The target was a DUF732 domain-containing protein from Amycolatopsis.

Target sequence: MEEDPNDAWHAKPGPADPVLVRAVLTAARSKAPAEALEEVATDAYEAGVTPLGMMRACYAAQDTIVAGAPEGSDDPAYDAVLDLMDRLTGFCPPGAKLEPLPPK

Starting nanobody, numbered sequentially along the chain: EVQLVESGGGLVKPGGSLRLSCAASGRTIRLYAMAWFRQAPGKEREFVSAITQRGNAKYADSVKGRFTISRDNAKNSLYLQMNSLRAEDTAVYYCAAALLYPDTLTEEEFDYWGQGTLVTVSS

The predicted pose of the binder on its target:
């Protein structure tokens, strides 16, 4: 039982909103990916997307980026999405974490 | 599918240093967030440190300023530099890898584990 790729991708992230996935991909491939991805995430949070929903979109975008790559990806879009994921989960300096606004 | 093997444990005096290594095989660690956990005798396994694919790290409060996690994707290895060791650092140290980004830093978030290396801090 040396590999089960279905367990890796099925068990945790769950379904992603295809509109949000496309926004992540477009931003990650843009001329300024870090700024564009931040805008995608903050706009999504303002629209009520949860942090889990945002992470699911990031995972699905990464699946798309690596679909044509046999082992990991050299595409800069892959790393740009990882940088966003660090900020969504707090692997970043204080104040750089991207969080939903608190409820009023 | 990724196999992890820890090394570098041993007996050290309080105040001393050790460097743990975790050699990975089967898959590149470039794909995983990586972590160290430890288990002291009679206690549950506890989080020590984690590092993302991008190299950003978190630490348990008990080890901040004394331990440094690092990864070397070219050597497919994870490291833990442990300085200013104390008796309470005595434990079996485990290397772990996560398919998905860890959020709560609990052992349930990690999918692959090494067999552990023993660190004993004793006079």
């Amino acid at each position: 039982m040396e590999e089960d790729p279905n367990d890796a991708w099925h068990a945790k992230p769950g379904p992603a909103d295809p509109v949000l996935v496309r926004a992540v991909l477009t931003a990650a491939r843009s001329k300024a990916p870090a700024e564009a991805l931040e805008e995608v995430a903050t706009d999504a949070y303002e629209a009520g997307v949860t942090p889990l929903g945002m992470m699911r979109a990031c995972y699905a975008a990464q699946d798309t980026i690596v679909a044509g790559a046999p082992e990991g990806s050299d595409d800069p879009a892959y790393d740009a999405v990882l940088d966003l994921m660090d900020r969504l989960t707090g692997f970043c300096p204080p104040g750089a974490k991207l969080e939903p606004l608190p409820p009023k | 599918e990724v196999q992890l093997v820890e090394s570098g444990g041993g007996l050290v005096k309080p105040g001393g240093s050790l460097r743990l290594s975790c050699a990975a095989s089967g898959r590149t660690i470039r794909l995983y967030a990586m972590a160290w956990f430890r288990q002291a005798p009679g206690k549950e396994r506890e989080f020590v440190s984690a590092i993302t694919q991008r190299g950003n790290a978190k630490y348990a409060d008990s080890v901040k300023g004394r331990f440094t996690i690092s990864r070397d994707n070219a050597k497919n290895s994870l490291y833990l530099q442990m300085n200013s060791l104390r008796a309470e650092d005595t434990a079996v140290y485990y290397c772990a890898a996560a398919l998905l980004y860890p959020d709560t830093l609990t052992e349930e978030e990690f999918d692959y584990w090494g067999q552990g290396t023993l660190v004993t801090v004793s006079s």

All structures and effects described here were predicted, and none was measured.

The first step, L100Y, replaced a CDR3 leucine that lay against target K12 and Y59. It was flagged as a possible affinity gain. The tyrosine packed against target P13 and Y59, whose rings probably suited an aromatic partner. This variant became the parent sequence, the basis for further replacements and comparisons.

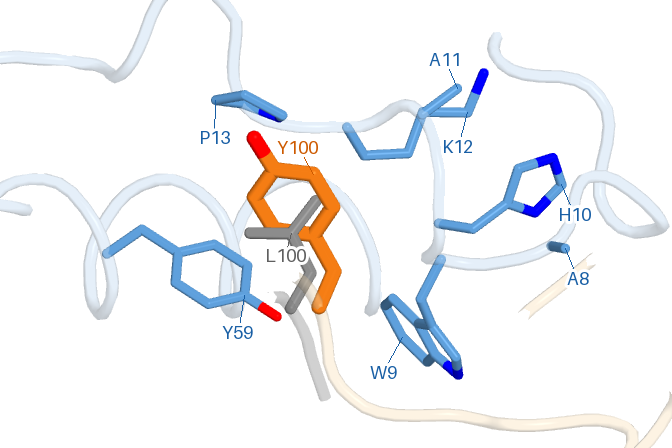
L100Y near target K12, P13 and Y59, with the old side chain in gray, the new one in orange and target residues in blue. Here and below, any dashes link polar atoms that lie close in one sampled model; only those that persist from model to model count as bonds in the text.

R54K altered a CDR2 arginine that touched target L82 and formed salt bridges with D79 and D83. Predicted binding was weaker than for the parent sequence. Lysine kept both salt bridges and still packed along the target helix, so the contacts did not explain the loss.

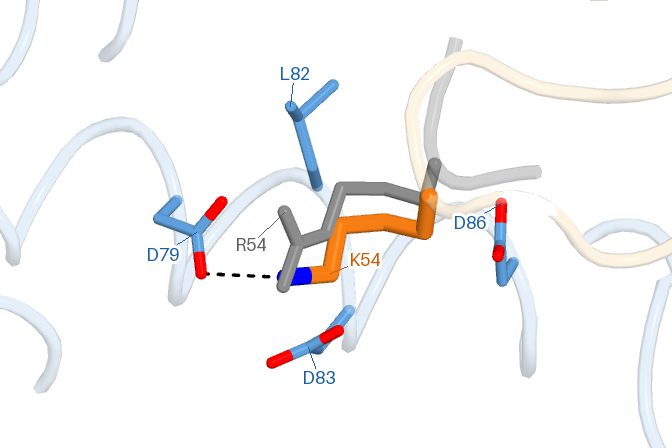
R54K beside target D79, L82, D83 and D86.

Y100A removed the ring that rested on target P13 and Y59. The binder's modelled hold loosened greatly. No reliable pose emerged, suggesting that a methyl group could not cover the surface reached by leucine or tyrosine.

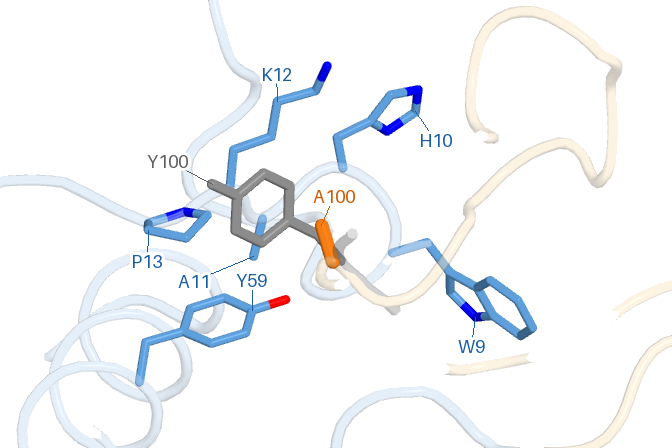
Y100A with target K12, P13 and Y59.

In CDR2, N56S changed an asparagine that hydrogen-bonded to target D86 and leaned on F91. With this replacement, association was expected to weaken sharply. The binder could not be placed with confidence, perhaps because serine was too short to span both partners.

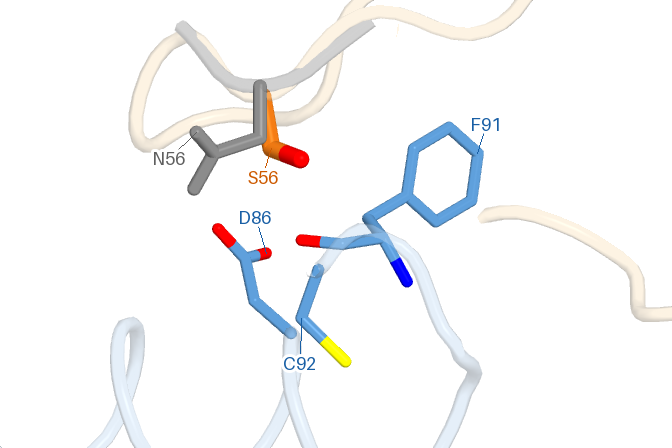
N56S laid onto the parent's pose, near target D86, F91 and C92.

K58L replaced a CDR2 lysine that lay along target G90 and F91 and hydrogen-bonded to the T89 backbone. The prediction flagged a large affinity loss. No dependable pose was found, plausibly because leucine's side chain lacked the reach and the hydrogen-bond donor of lysine.

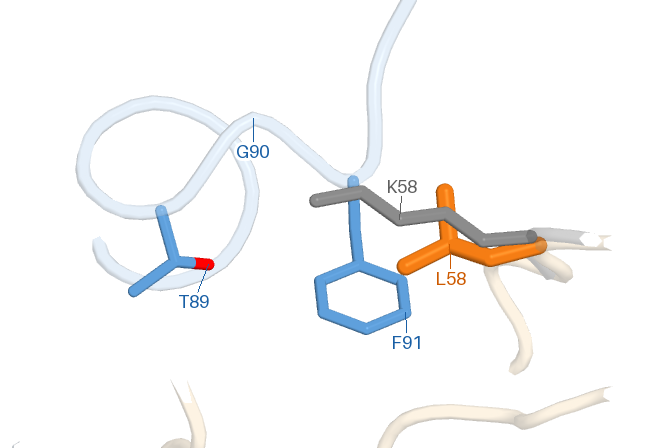
K58L superposed on the parent's pose, beside target T89, G90 and F91.

E109D shortened a CDR3 glutamate that touched target H10. Computed binding was about the same, and the parent sequence was retained. Aspartate hydrogen-bonded to the same histidine, suggesting that either acidic side chain could serve.

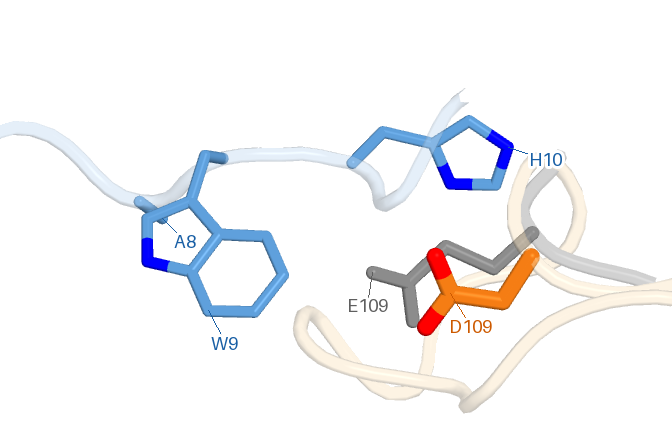
E109D near target A8, W9 and H10.

Q53A trimmed a CDR2 glutamine that packed against target L82. The predicted hold on the target tightened. Alanine only grazed that leucine, but in CDR1, R30 gained a salt bridge to target D74 and L31 met target Y78. The smaller residue may have let the neighboring loop settle closer. Q53A joined the parent sequence.

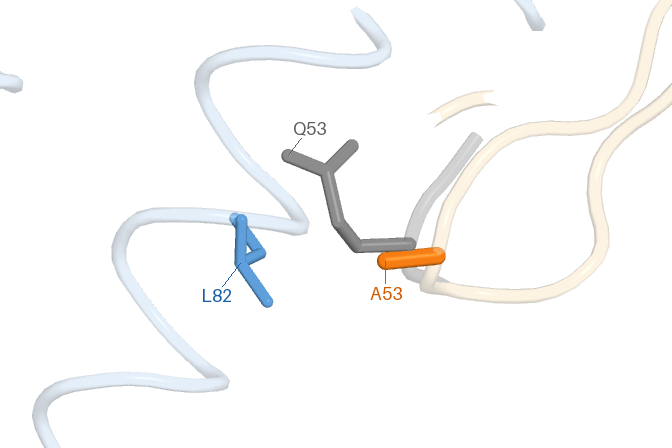
Q53A beside target L82.

Y101I replaced a CDR3 tyrosine nestled among target M55, L82, M85, D86 and T89. Its side chain hydrogen-bonded to target D86 and the L82 backbone, and its own backbone to target Y59. With isoleucine, attachment was expected to weaken severely. The pose became uncertain, probably because a short, branched side chain could neither fill the pocket nor supply the hydroxyl.

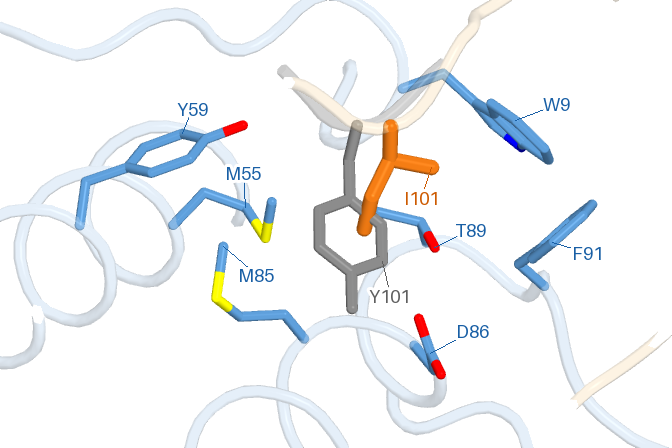
Y101I among target M55, Y59, M85, D86 and T89.

L31Y enlarged a CDR1 leucine in contact with target S73 and Y78. This step was flagged as a possible affinity loss. Tyrosine still touched target Y78 and hydrogen-bonded to the S73 backbone, while binder R30 lost its bond to that backbone. The bulkier residue may have gained its contact at its neighbor's expense.

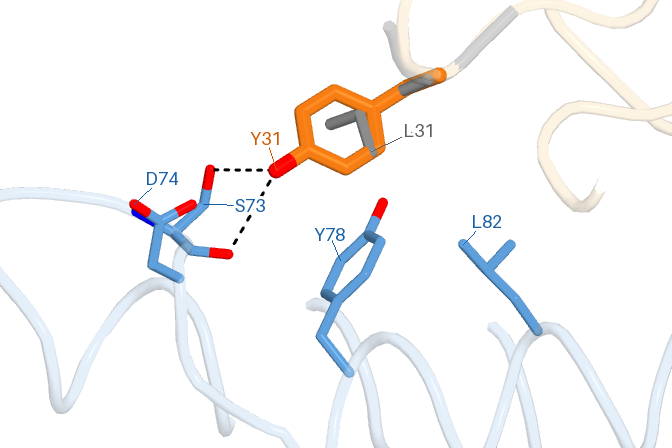
L31Y near target S73, D74, Y78 and L82.

E109N put a neutral amide in place of the glutamate, which in this parent sequence both touched and hydrogen-bonded to target H10. Binding was predicted to be far weaker. Asparagine found no stable partner, and binder R30, K58 and P102 lost contacts with target D74, G90 and F91, respectively. Since the similarly sized aspartate had been tolerated, the missing charge was a likely cause.

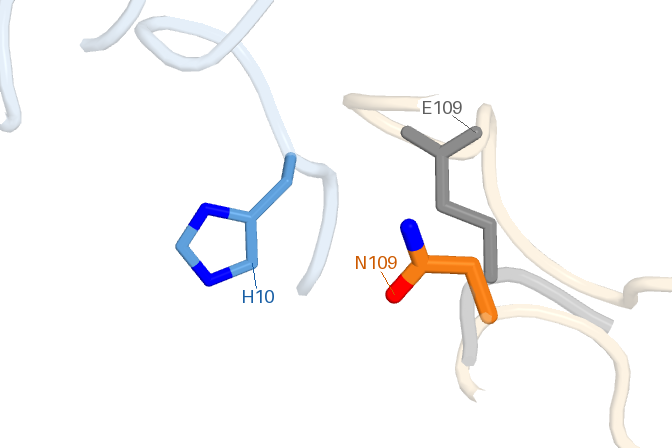
E109N with target H10.

E109G removed the same side chain facing target H10 altogether. The modelled hold loosened. Glycine made no persistent contact, and the interface rearranged: binder N56, K58 and Y100 reached target C92, W9 and Y78, respectively, while A50 left target F91 and K58 left target T89 and G90. Loss of charge again fitted, although it did not explain why glycine cost less than asparagine.

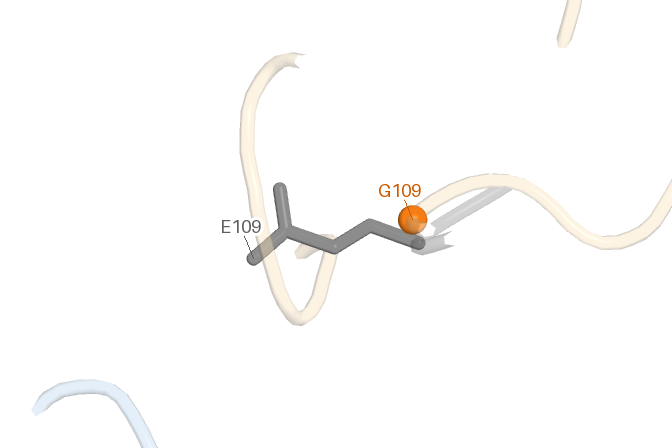
E109G with the parent binder laid onto the new pose and no target residue near enough to draw.

Y32K replaced a CDR1 tyrosine that had no consistent contact with the target. With lysine there, association was expected to strengthen. K32 packed against target Y59, L82 and M85 and hydrogen-bonded to Q62 and Y78. Its flexible hydrocarbon stem and amine tip apparently suited a nonpolar patch with polar edges. Binder Y101 gained packing with target Y59 and F91, and binder D103 with target A8. These gains seemed to outweigh the release of target S73, D74 and Y78 by binder R30 and L31. Y32K was carried into the parent sequence.

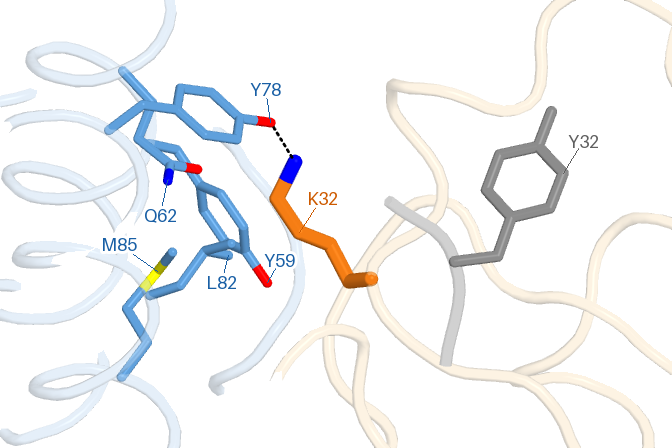
Y32K among target Y59, Q62, Y78, L82 and M85.

P102F changed a CDR3 proline that rested on target F91. A possible drop in affinity was flagged. Phenylalanine kept that contact and binder R30 gained a salt bridge to target D63, but binder Y101 lost its packing with target Y59 and F91. Proline's rigid backbone may have been positioning the adjacent tyrosine.

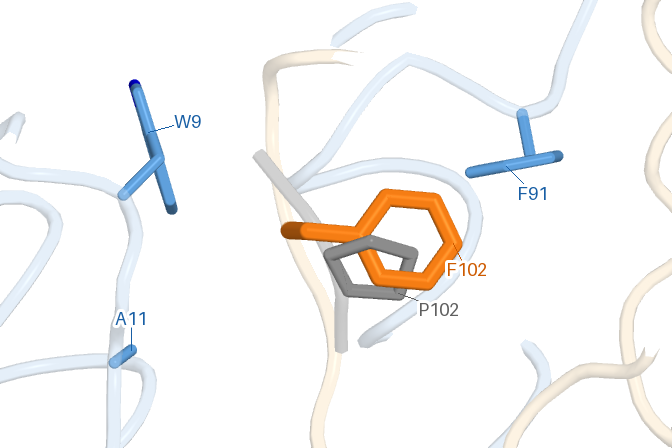
P102F near target W9, A11 and F91.

R54Q neutralized the arginine that paired with target D79 and D83 and lay across L82 and D86. Computed binding was essentially unchanged, and the parent sequence was kept. Glutamine hydrogen-bonded to target D83 and still touched L82 and D86. Elsewhere, binder R30 paired with target D63, and binder D103 left target A8. Together with R54K, this suggested that positive charge here was neither necessary nor sufficient.

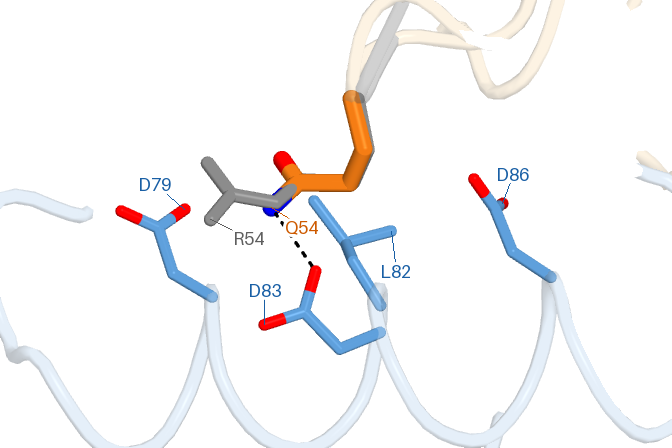
R54Q beside target D79, L82, D83 and D86.

E108D shortened a CDR3 glutamate with no lasting target contact. The predicted hold stayed about the same, and the replacement was not adopted. Aspartate likewise found no partner, which probably accounted for the tolerance. Binder Y101 gained contact with target W9, while binder D103 lost target A8.

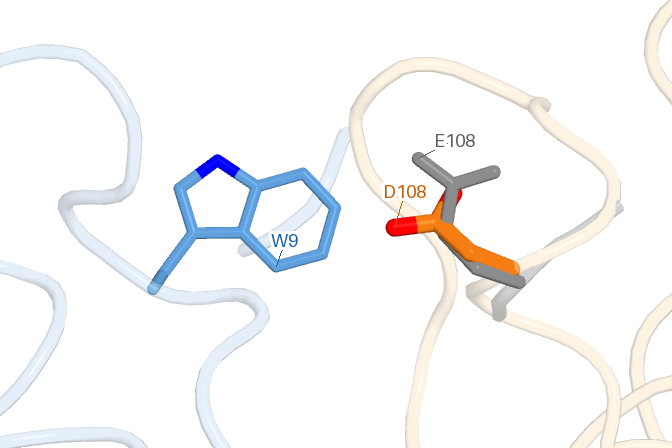
E108D near target W9.

T104L replaced a CDR3 threonine that also lacked a steady partner. Association was expected to persist largely unchanged, so the parent sequence stood. Leucine did not engage the target either, and binder D103 lost its contact with target A8. The added nonpolar surface apparently had nothing to cover.

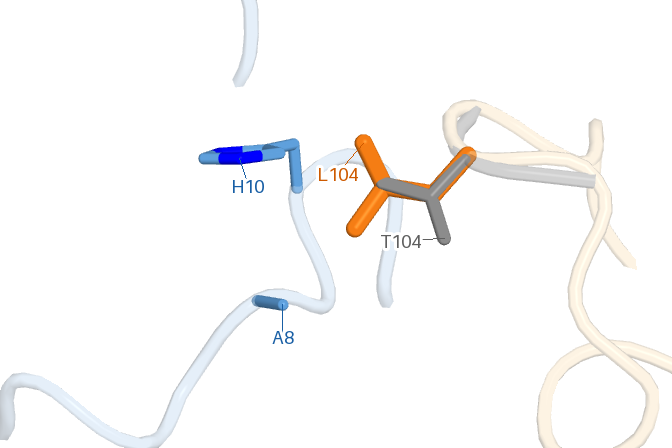
T104L near target A8 and H10.

P102L put leucine in place of the proline against target F91. It was flagged as a possible affinity loss. Leucine kept that contact and binder I29 reached target G72, but binder Y101 again stopped packing against target Y59 and F91. The same loss with both aromatic and aliphatic replacements pointed to a role for proline in shaping the loop.

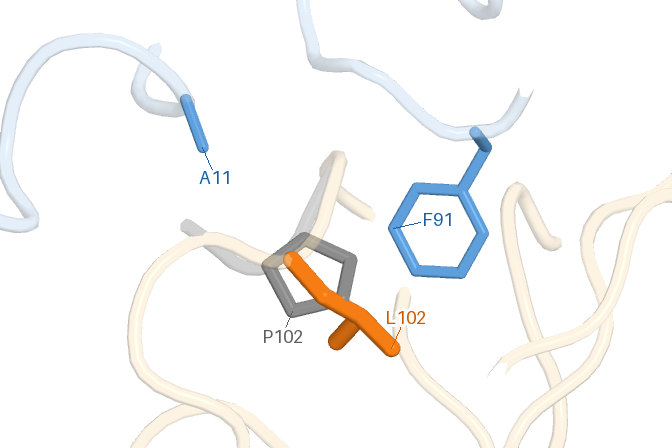
P102L beside target A11 and F91.

The best design of the series was Y32K+Q53A+L100Y. It was predicted to bind far better than the starting nanobody, with a confidently modelled interface.

Final sequence: EVQLVESGGGLVKPGGSLRLSCAASGRTIRLKAMAWFRQAPGKEREFVSAITARGNAKYADSVKGRFTISRDNAKNSLYLQMNSLRAEDTAVYYCAAALYYPDTLTEEEFDYWGQGTLVTVSS

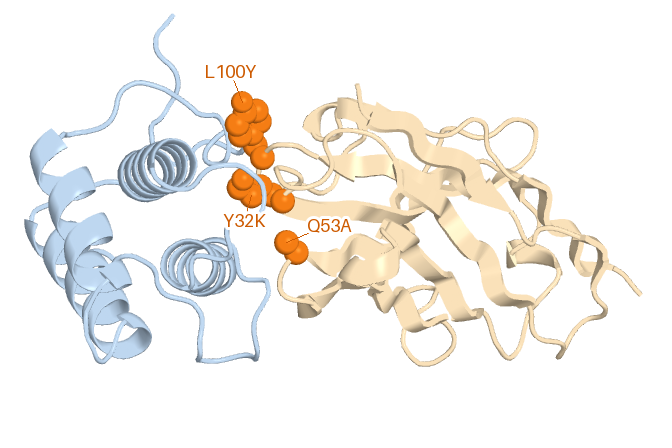
The final complex, with the target in pale blue, the binder in pale orange and the side chains of Y32K+Q53A+L100Y as orange spheres.

Against this target, the predictions favored a CDR3 with tyrosine at 100 covering target P13 and Y59, tyrosine at 101 filling the pocket around target M55, M85 and D86, and proline at 102. An acidic residue was preferred at 109, near target H10. In CDR1, lysine at 32 offered nonpolar packing together with hydrogen bonds to target Q62 and Y78. In CDR2, the predictions favored a small residue at 53, arginine or glutamine at 54, and N56 and K58 for polar contacts with target D86 and the backbone at T89 and F91. Binder A50, T52 and D103 also lined the interface but were not varied.

The replacements tried at binder positions 104 and 108 made little computed difference. The predictions disfavored tyrosine at 31, lysine at 54, glycine at 109 and large nonpolar residues at 102. They weighed most heavily against shrinking N56 or Y100, putting branched nonpolar residues in place of K58 or Y101, and exchanging the acid at 109 for asparagine.